The starting design is a 67-residue minibinder aimed at a TNase-like domain-containing protein from Alphaproteobacteria. Every structure and binding outcome here is a computational prediction, with no assay behind it.

Target sequence: MTSPAAAPAQSLAAGACRAIDGDTLRCGEERVRLLGIDAAEKKGHCRQGRVCAPGNPEAHRAALQRLVSARITIMPVKRDRYGRMVAIVQSAGGINLSCAMLAEGASYVARWDDRKMIWRSCASTVRRANHL

Starting binder: ETVREVTLNGRPATIKMDVVEEGEGLAALEVEIYEDDILIFSLMYDASASEDAVLAAVVRSYARRYQ

The binder lays its fourth strand along the target. Ser42 pairs backbones with target Ala110, while Met44 rests on target Lys116 and Trp119. From the third strand, Glu32 forms a salt bridge with target Arg111. Residues belong to the binder unless marked as the target's, and each round starts from the baseline, the best design so far.

## Round 1

Problem: Evaluate I38E with D46Y: better binder, worse binder, or equivalent?

Solution: A far worse binder, by prediction. Ile38 has no steady contact, whereas loop residue Asp46 has a salt bridge to target Arg127 that tyrosine cannot make. That loss may matter, but the variant has no reliable pose.

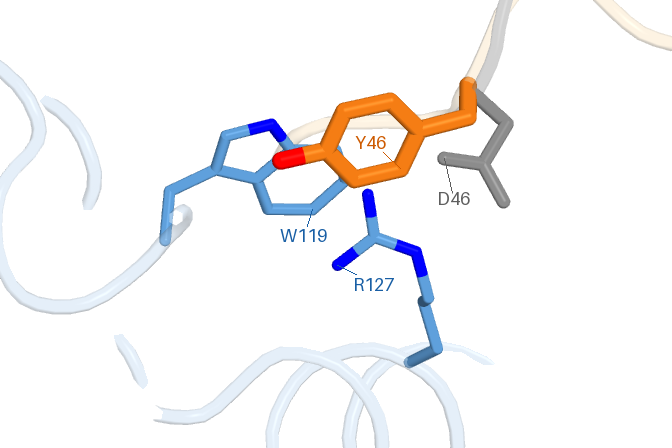
D46Y overlaid on the earlier pose near target Trp119 and Arg127, with the old side chain gray, the new orange and the target's residues blue. Only one of the repeated predictions is pictured each time, with dashes for its possible hydrogen bonds; the text follows the consensus of the predictions, so the two can differ.

## Round 2

Problem: Characterise the effect of L43F with M44L on binding.

Solution: Unfavourable: predicted binding suffers greatly. Leu43 only grazes the target, while Met44 lies against target Lys116 and Trp119. A bulky ring or a branched replacement for methionine might fit poorly, but no dependable pose shows which.

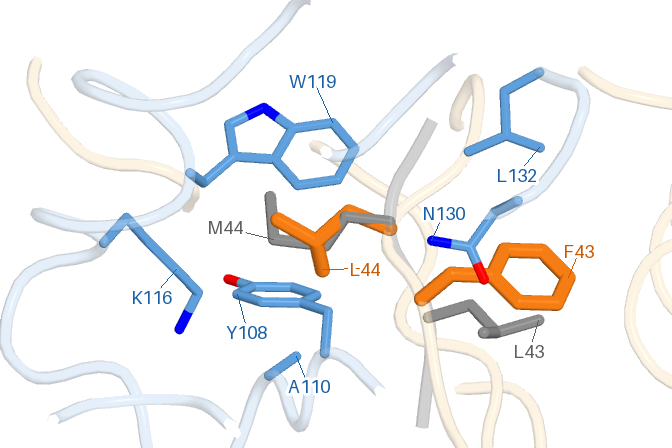
L43F and M44L near target Lys116, Trp119 and Asn130.

## Round 3

Problem: Is the E32D plus L39M variant worth pursuing?

Solution: Yes, it is predicted to bind far better, and it becomes the baseline. The shorter Asp32 trades the salt bridge for packing against target Arg111. Flexible Met39 keeps leucine's contact with that arginine and also reaches target Trp112. Val20 and Glu30 gain contacts as Ala28, Tyr45 and Asp46 lose some, suggesting a broader improvement in fit.

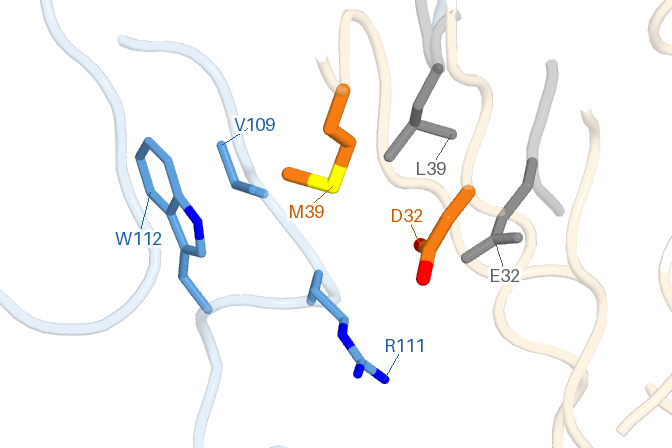
E32D and L39M beside target Arg111 and Trp112.

## Round 4

Problem: With S61R and Y66H, is binding tightened or loosened?

Solution: Loosened, in the model. On the helix, Ser61 touches target Leu132; Arg61 instead hydrogen-bonds to the target backbone at Ala129 and Asn130. His66 loses tyrosine's hydrogen bonds to target Gly49 and Val51, and Phe41 leaves target Leu132. Either swap could be responsible.

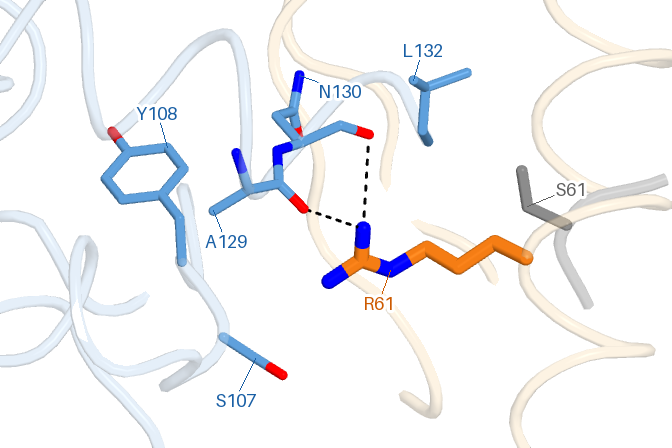
S61R near target Ala129, Asn130 and Leu132, with the old binder overlaid on the new pose.

## Round 5

Problem: Evaluate L43V with R65L: better, worse, or equivalent?

Solution: Far worse, as computed, with no trustworthy pose. Leu43 lies against target Asn130, His131 and Leu132, and Arg65 hydrogen-bonds to that leucine's backbone. A leucine side chain cannot replace this bond, which may contribute.

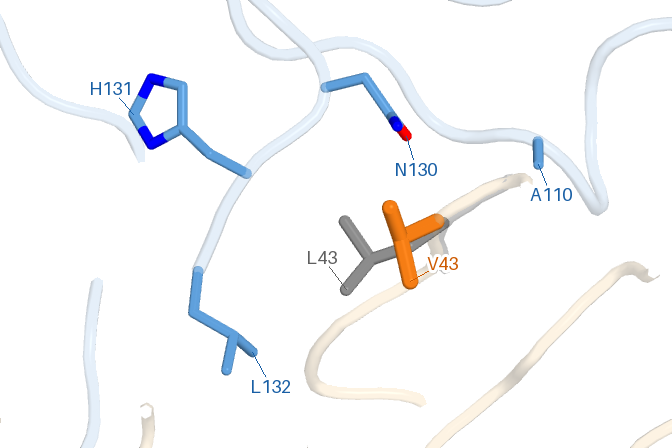
L43V overlaid on the earlier pose near target Asn130, His131 and Leu132.

## Round 6

Problem: Characterise the effect of D32E with S61E.

Solution: Unfavourable: predicted binding falls sharply. Both swaps lengthen short side chains, which touch target Arg111 and Leu132 respectively. Crowding is plausible, although the variant's placement is uncertain.

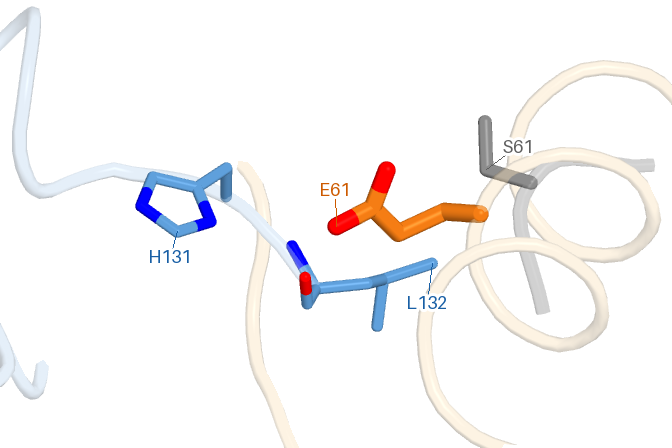
S61E overlaid on the earlier pose near target His131 and Leu132.

## Round 7

Problem: Is the I38E plus M39L variant worth pursuing?

Solution: No, it is expected to bind worse. Glu38 turns a glancing contact into a salt bridge with target Arg47, but Leu39 loses target Trp112 and keeps only target Arg111. Methionine's reach seems more valuable than the added charge pair.

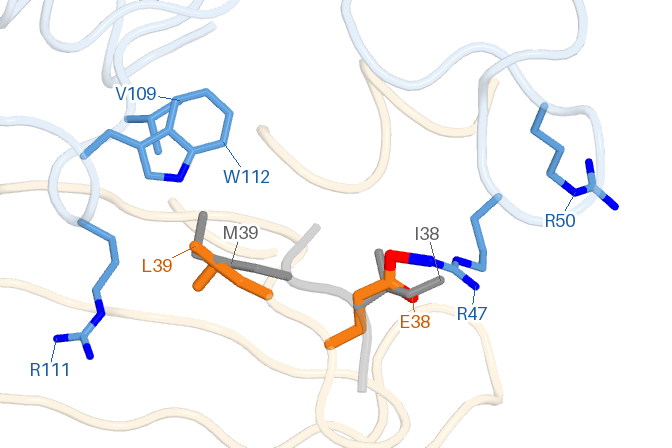
I38E and M39L near target Arg47, Arg111 and Trp112.

## Round 8

Problem: With M44P and Y66F, is binding tightened or loosened?

Solution: Greatly loosened, by prediction, with no clear pose. Proline may distort the strand where Met44's backbone bonds to target Asn130. Phenylalanine lacks the hydroxyl of Tyr66, a residue that hydrogen-bonds to target Gly49 and Val51.

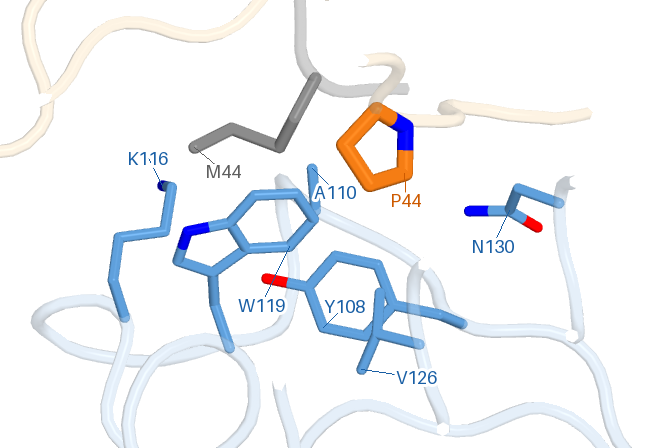
M44P near target Lys116, Trp119 and Asn130.

## Round 9

Problem: Evaluate E30Y with F41V: better, worse, or equivalent?

Solution: Far worse in the model, and the pose shifts. Tyr30 keeps packing but replaces salt bridges to target Arg111 and Lys116 with hydrogen bonding to the lysine. The smaller Val41 loses phenylalanine's contact with target Leu132. Both charge and bulk may be missed.

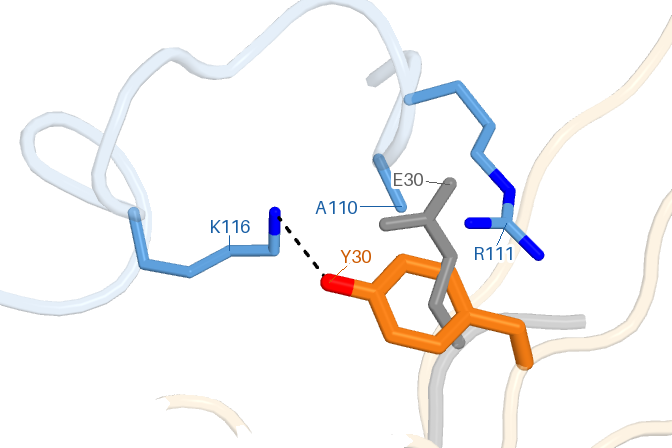
E30Y beside target Ala110, Arg111 and Lys116.

## Round 10

Problem: Characterise the effect of E22N with S42G.

Solution: Unfavourable: computed binding suffers badly, and no convincing pose emerges. Glu22 hydrogen-bonds to target Trp119, and Ser42 to the backbone of target Ala110 and Arg111. Glycine removes the hydroxyl and adds flexibility, which could undo that pairing.

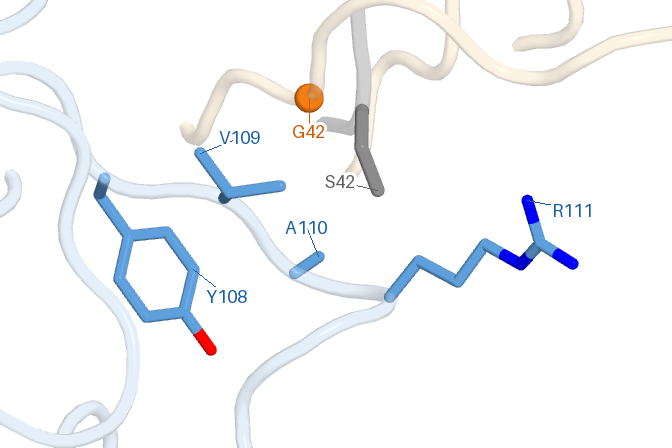
S42G beside target Val109, Ala110 and Arg111.

## Round 11

Problem: Is the F41R plus L43M variant worth pursuing?

Solution: No, its predicted binding is worse. Charged Arg41 gives up phenylalanine's contact with target Leu132, while Met43 keeps target Asn130 but loses target His131 and Leu132. Thinner hydrophobic packing is a likely cause.

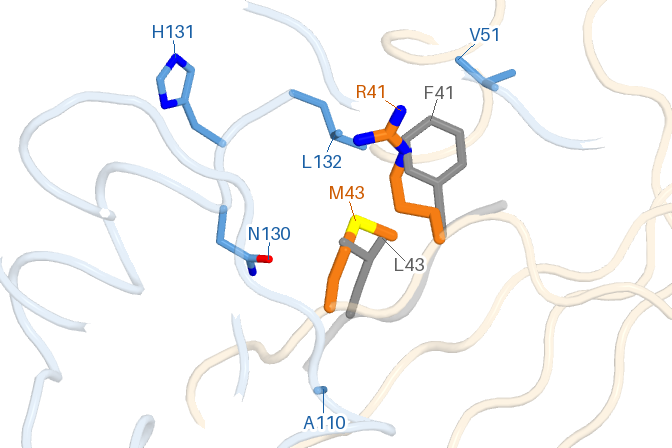
F41R and L43M near target Asn130, His131 and Leu132.

## Round 12

Problem: With E22L and L43V, is binding tightened or loosened?

Solution: Tightened, by prediction, and both swaps join the baseline. On the second strand, Leu22 replaces a hydrogen bond to target Trp119 with packing against that residue and target Lys116, whose ring and carbon chain suit a nonpolar partner. Val43 keeps leucine's contacts, and Ile33 gains target Leu132. This points suspicion at R65L in round 5.

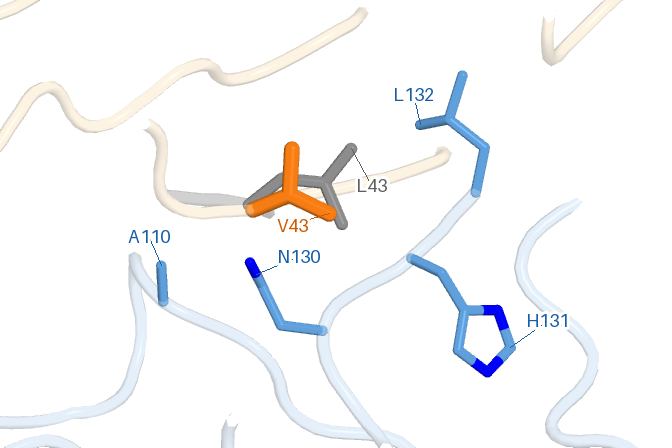
L43V beside target Asn130, His131 and Leu132.

## Round 13

Problem: Evaluate V43F with M44P: better, worse, or equivalent?

Solution: Far worse, as modelled, in a different pose. Phe43 loses target His131. Pro44 keeps target Trp119 but lacks the backbone bond to target Asn130, meeting target Ala123, Val126 and Arg127 instead. Proline's rigid backbone probably suits this strand poorly.

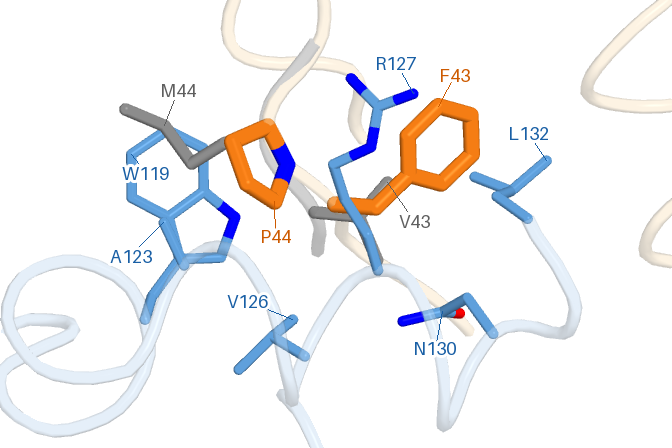
V43F and M44P near target Trp119, Val126 and Asn130, with the old binder overlaid on the new pose.

## Round 14

Problem: Characterise the effect of L22V with D32R.

Solution: Unfavourable: predicted binding drops steeply, leaving the pose unresolved. Valine may fall short of leucine's contacts with target Lys116 and Trp119, and Arg32 may repel target Arg111, which aspartate touches.

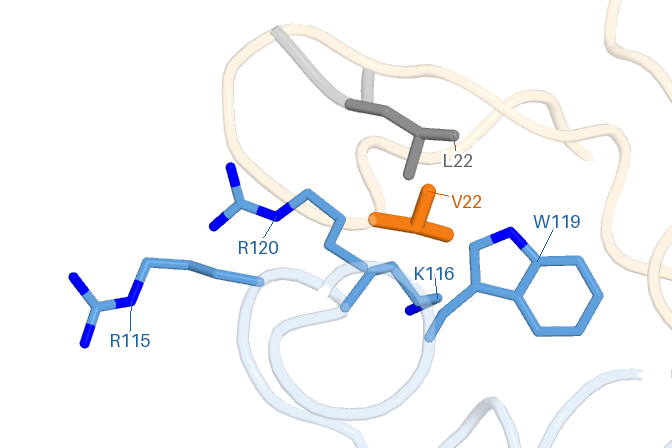
L22V overlaid on the earlier pose near target Lys116 and Trp119.

## Round 15

Problem: Is the D32Q plus E35Q variant worth pursuing?

Solution: No, it is expected to bind far worse. The swaps remove negative charges beside target Arg111 and Arg50, the latter Glu35's salt-bridge partner. Position 32 also lengthens. Without a credible pose, the cause stays open.

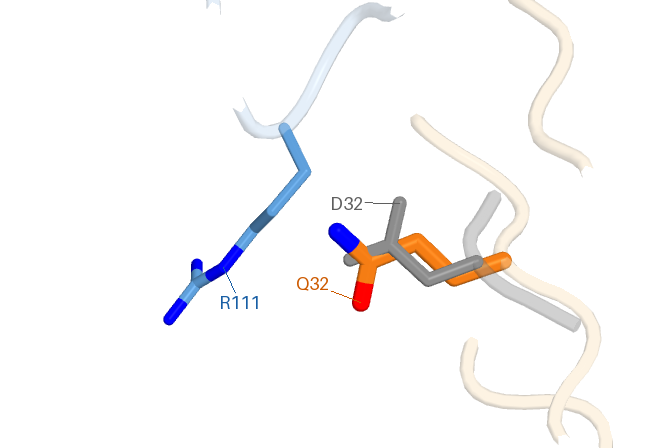
D32Q overlaid on the earlier pose beside target Arg111.

## Round 16

Problem: With V20Q and S61D, is binding tightened or loosened?

Solution: Much loosened, in the model. Gln20 still touches target Lys116, but Asp61 leaves target Leu132. The pose shifts, Ile33 and Phe41 lose that leucine too, and Leu22 loses target Trp119. Added polarity may unsettle these hydrophobic contacts.

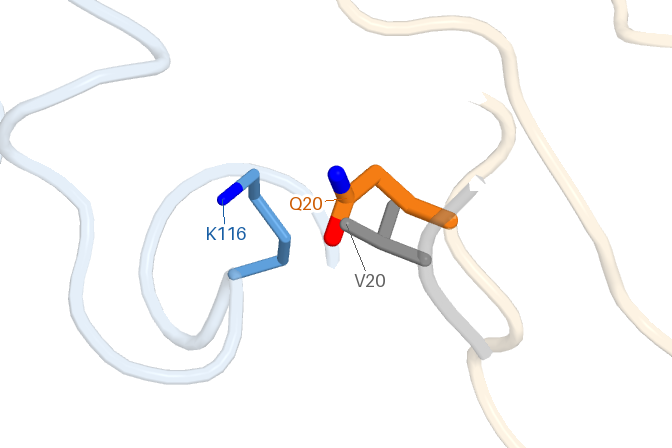
V20Q beside target Lys116.

## Round 17

Problem: Evaluate D32E with S61N: better, worse, or equivalent?

Solution: Far worse, by prediction, with no firm placement. As in round 6, larger side chains replace those touching target Arg111 and Leu132, suggesting that at least one site prefers a short residue.

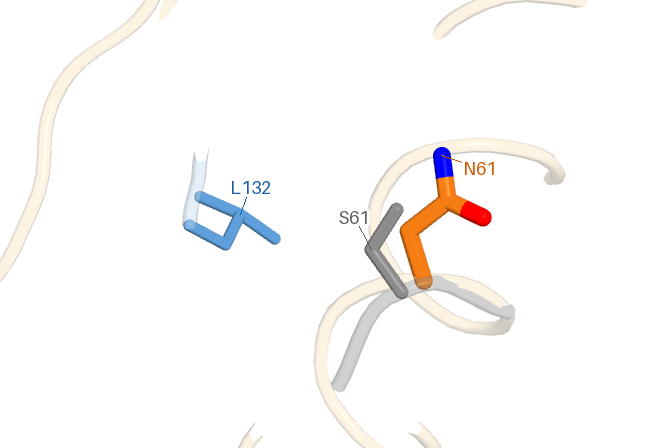
S61N overlaid on the earlier pose beside target Leu132.

## Round 18

Problem: Characterise the effect of E30Q with M44L.

Solution: Unfavourable: modelled binding suffers greatly. Gln30 exchanges the salt bridge to target Lys116 for a hydrogen bond and loses target Arg111. Leu44 keeps methionine's contacts and adds target Tyr108, so its contacts do not explain the drop. The lost charge may, as may packing lost by Val20, Ile33 and Phe41.

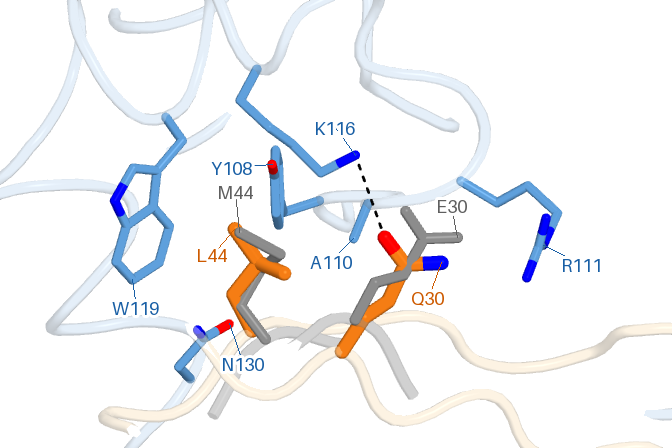
E30Q and M44L near target Tyr108, Arg111 and Lys116.

## Round 19

Problem: Is the E35D plus Y66H variant worth pursuing?

Solution: Yes, it is predicted to bind better, and both swaps are kept. Asp35 loses the salt bridge to target Arg50. Tyr66 has no steady contact in this baseline, unlike in round 4, whereas His66 meets target Leu132. Ser61 leaves that leucine, but Arg65 gains target His131. The gains apparently outweigh the losses.

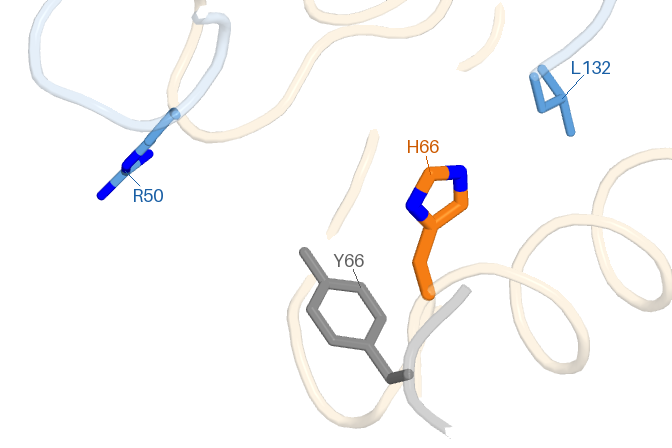
Y66H with target Arg50 and Leu132.

## What the target wants

The best design comes from round 19 and is predicted to bind far better than the start. It carries E22L, E32D, E35D, L39M, L43V and Y66H.

Final binder: ETVREVTLNGRPATIKMDVVELGEGLAALEVDIYDDDIMIFSVMYDASASEDAVLAAVVRSYARRHQ

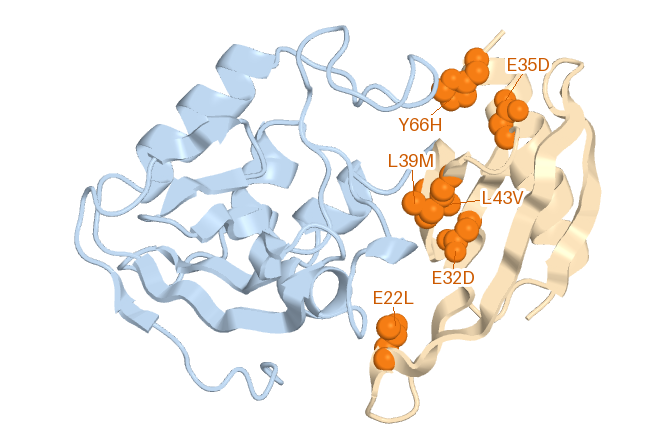
The final complex, with the target pale blue, the binder pale orange and side chains changed from the start as orange spheres.

Because the swaps come in pairs, preferences at single positions are inferences. The predictions favour an intact fourth strand, with Ser42 pairing with target Ala110 and flexible methionines at 39 and 44. Around target Arg111 and Lys116, they favour acidic Glu30 and short, acidic Asp32. Nonpolar Val20 and Leu22 cover that lysine, and Leu22 also covers target Trp119. At target Leu132, they favour packing from Phe41, Val43 and His66, with a hydrogen bond from Arg65.

They disfavour glycine at 42, proline or leucine at 44, phenylalanine at 43, a neutral residue at 30, longer side chains at 32, and larger polar or charged replacements for Ser61.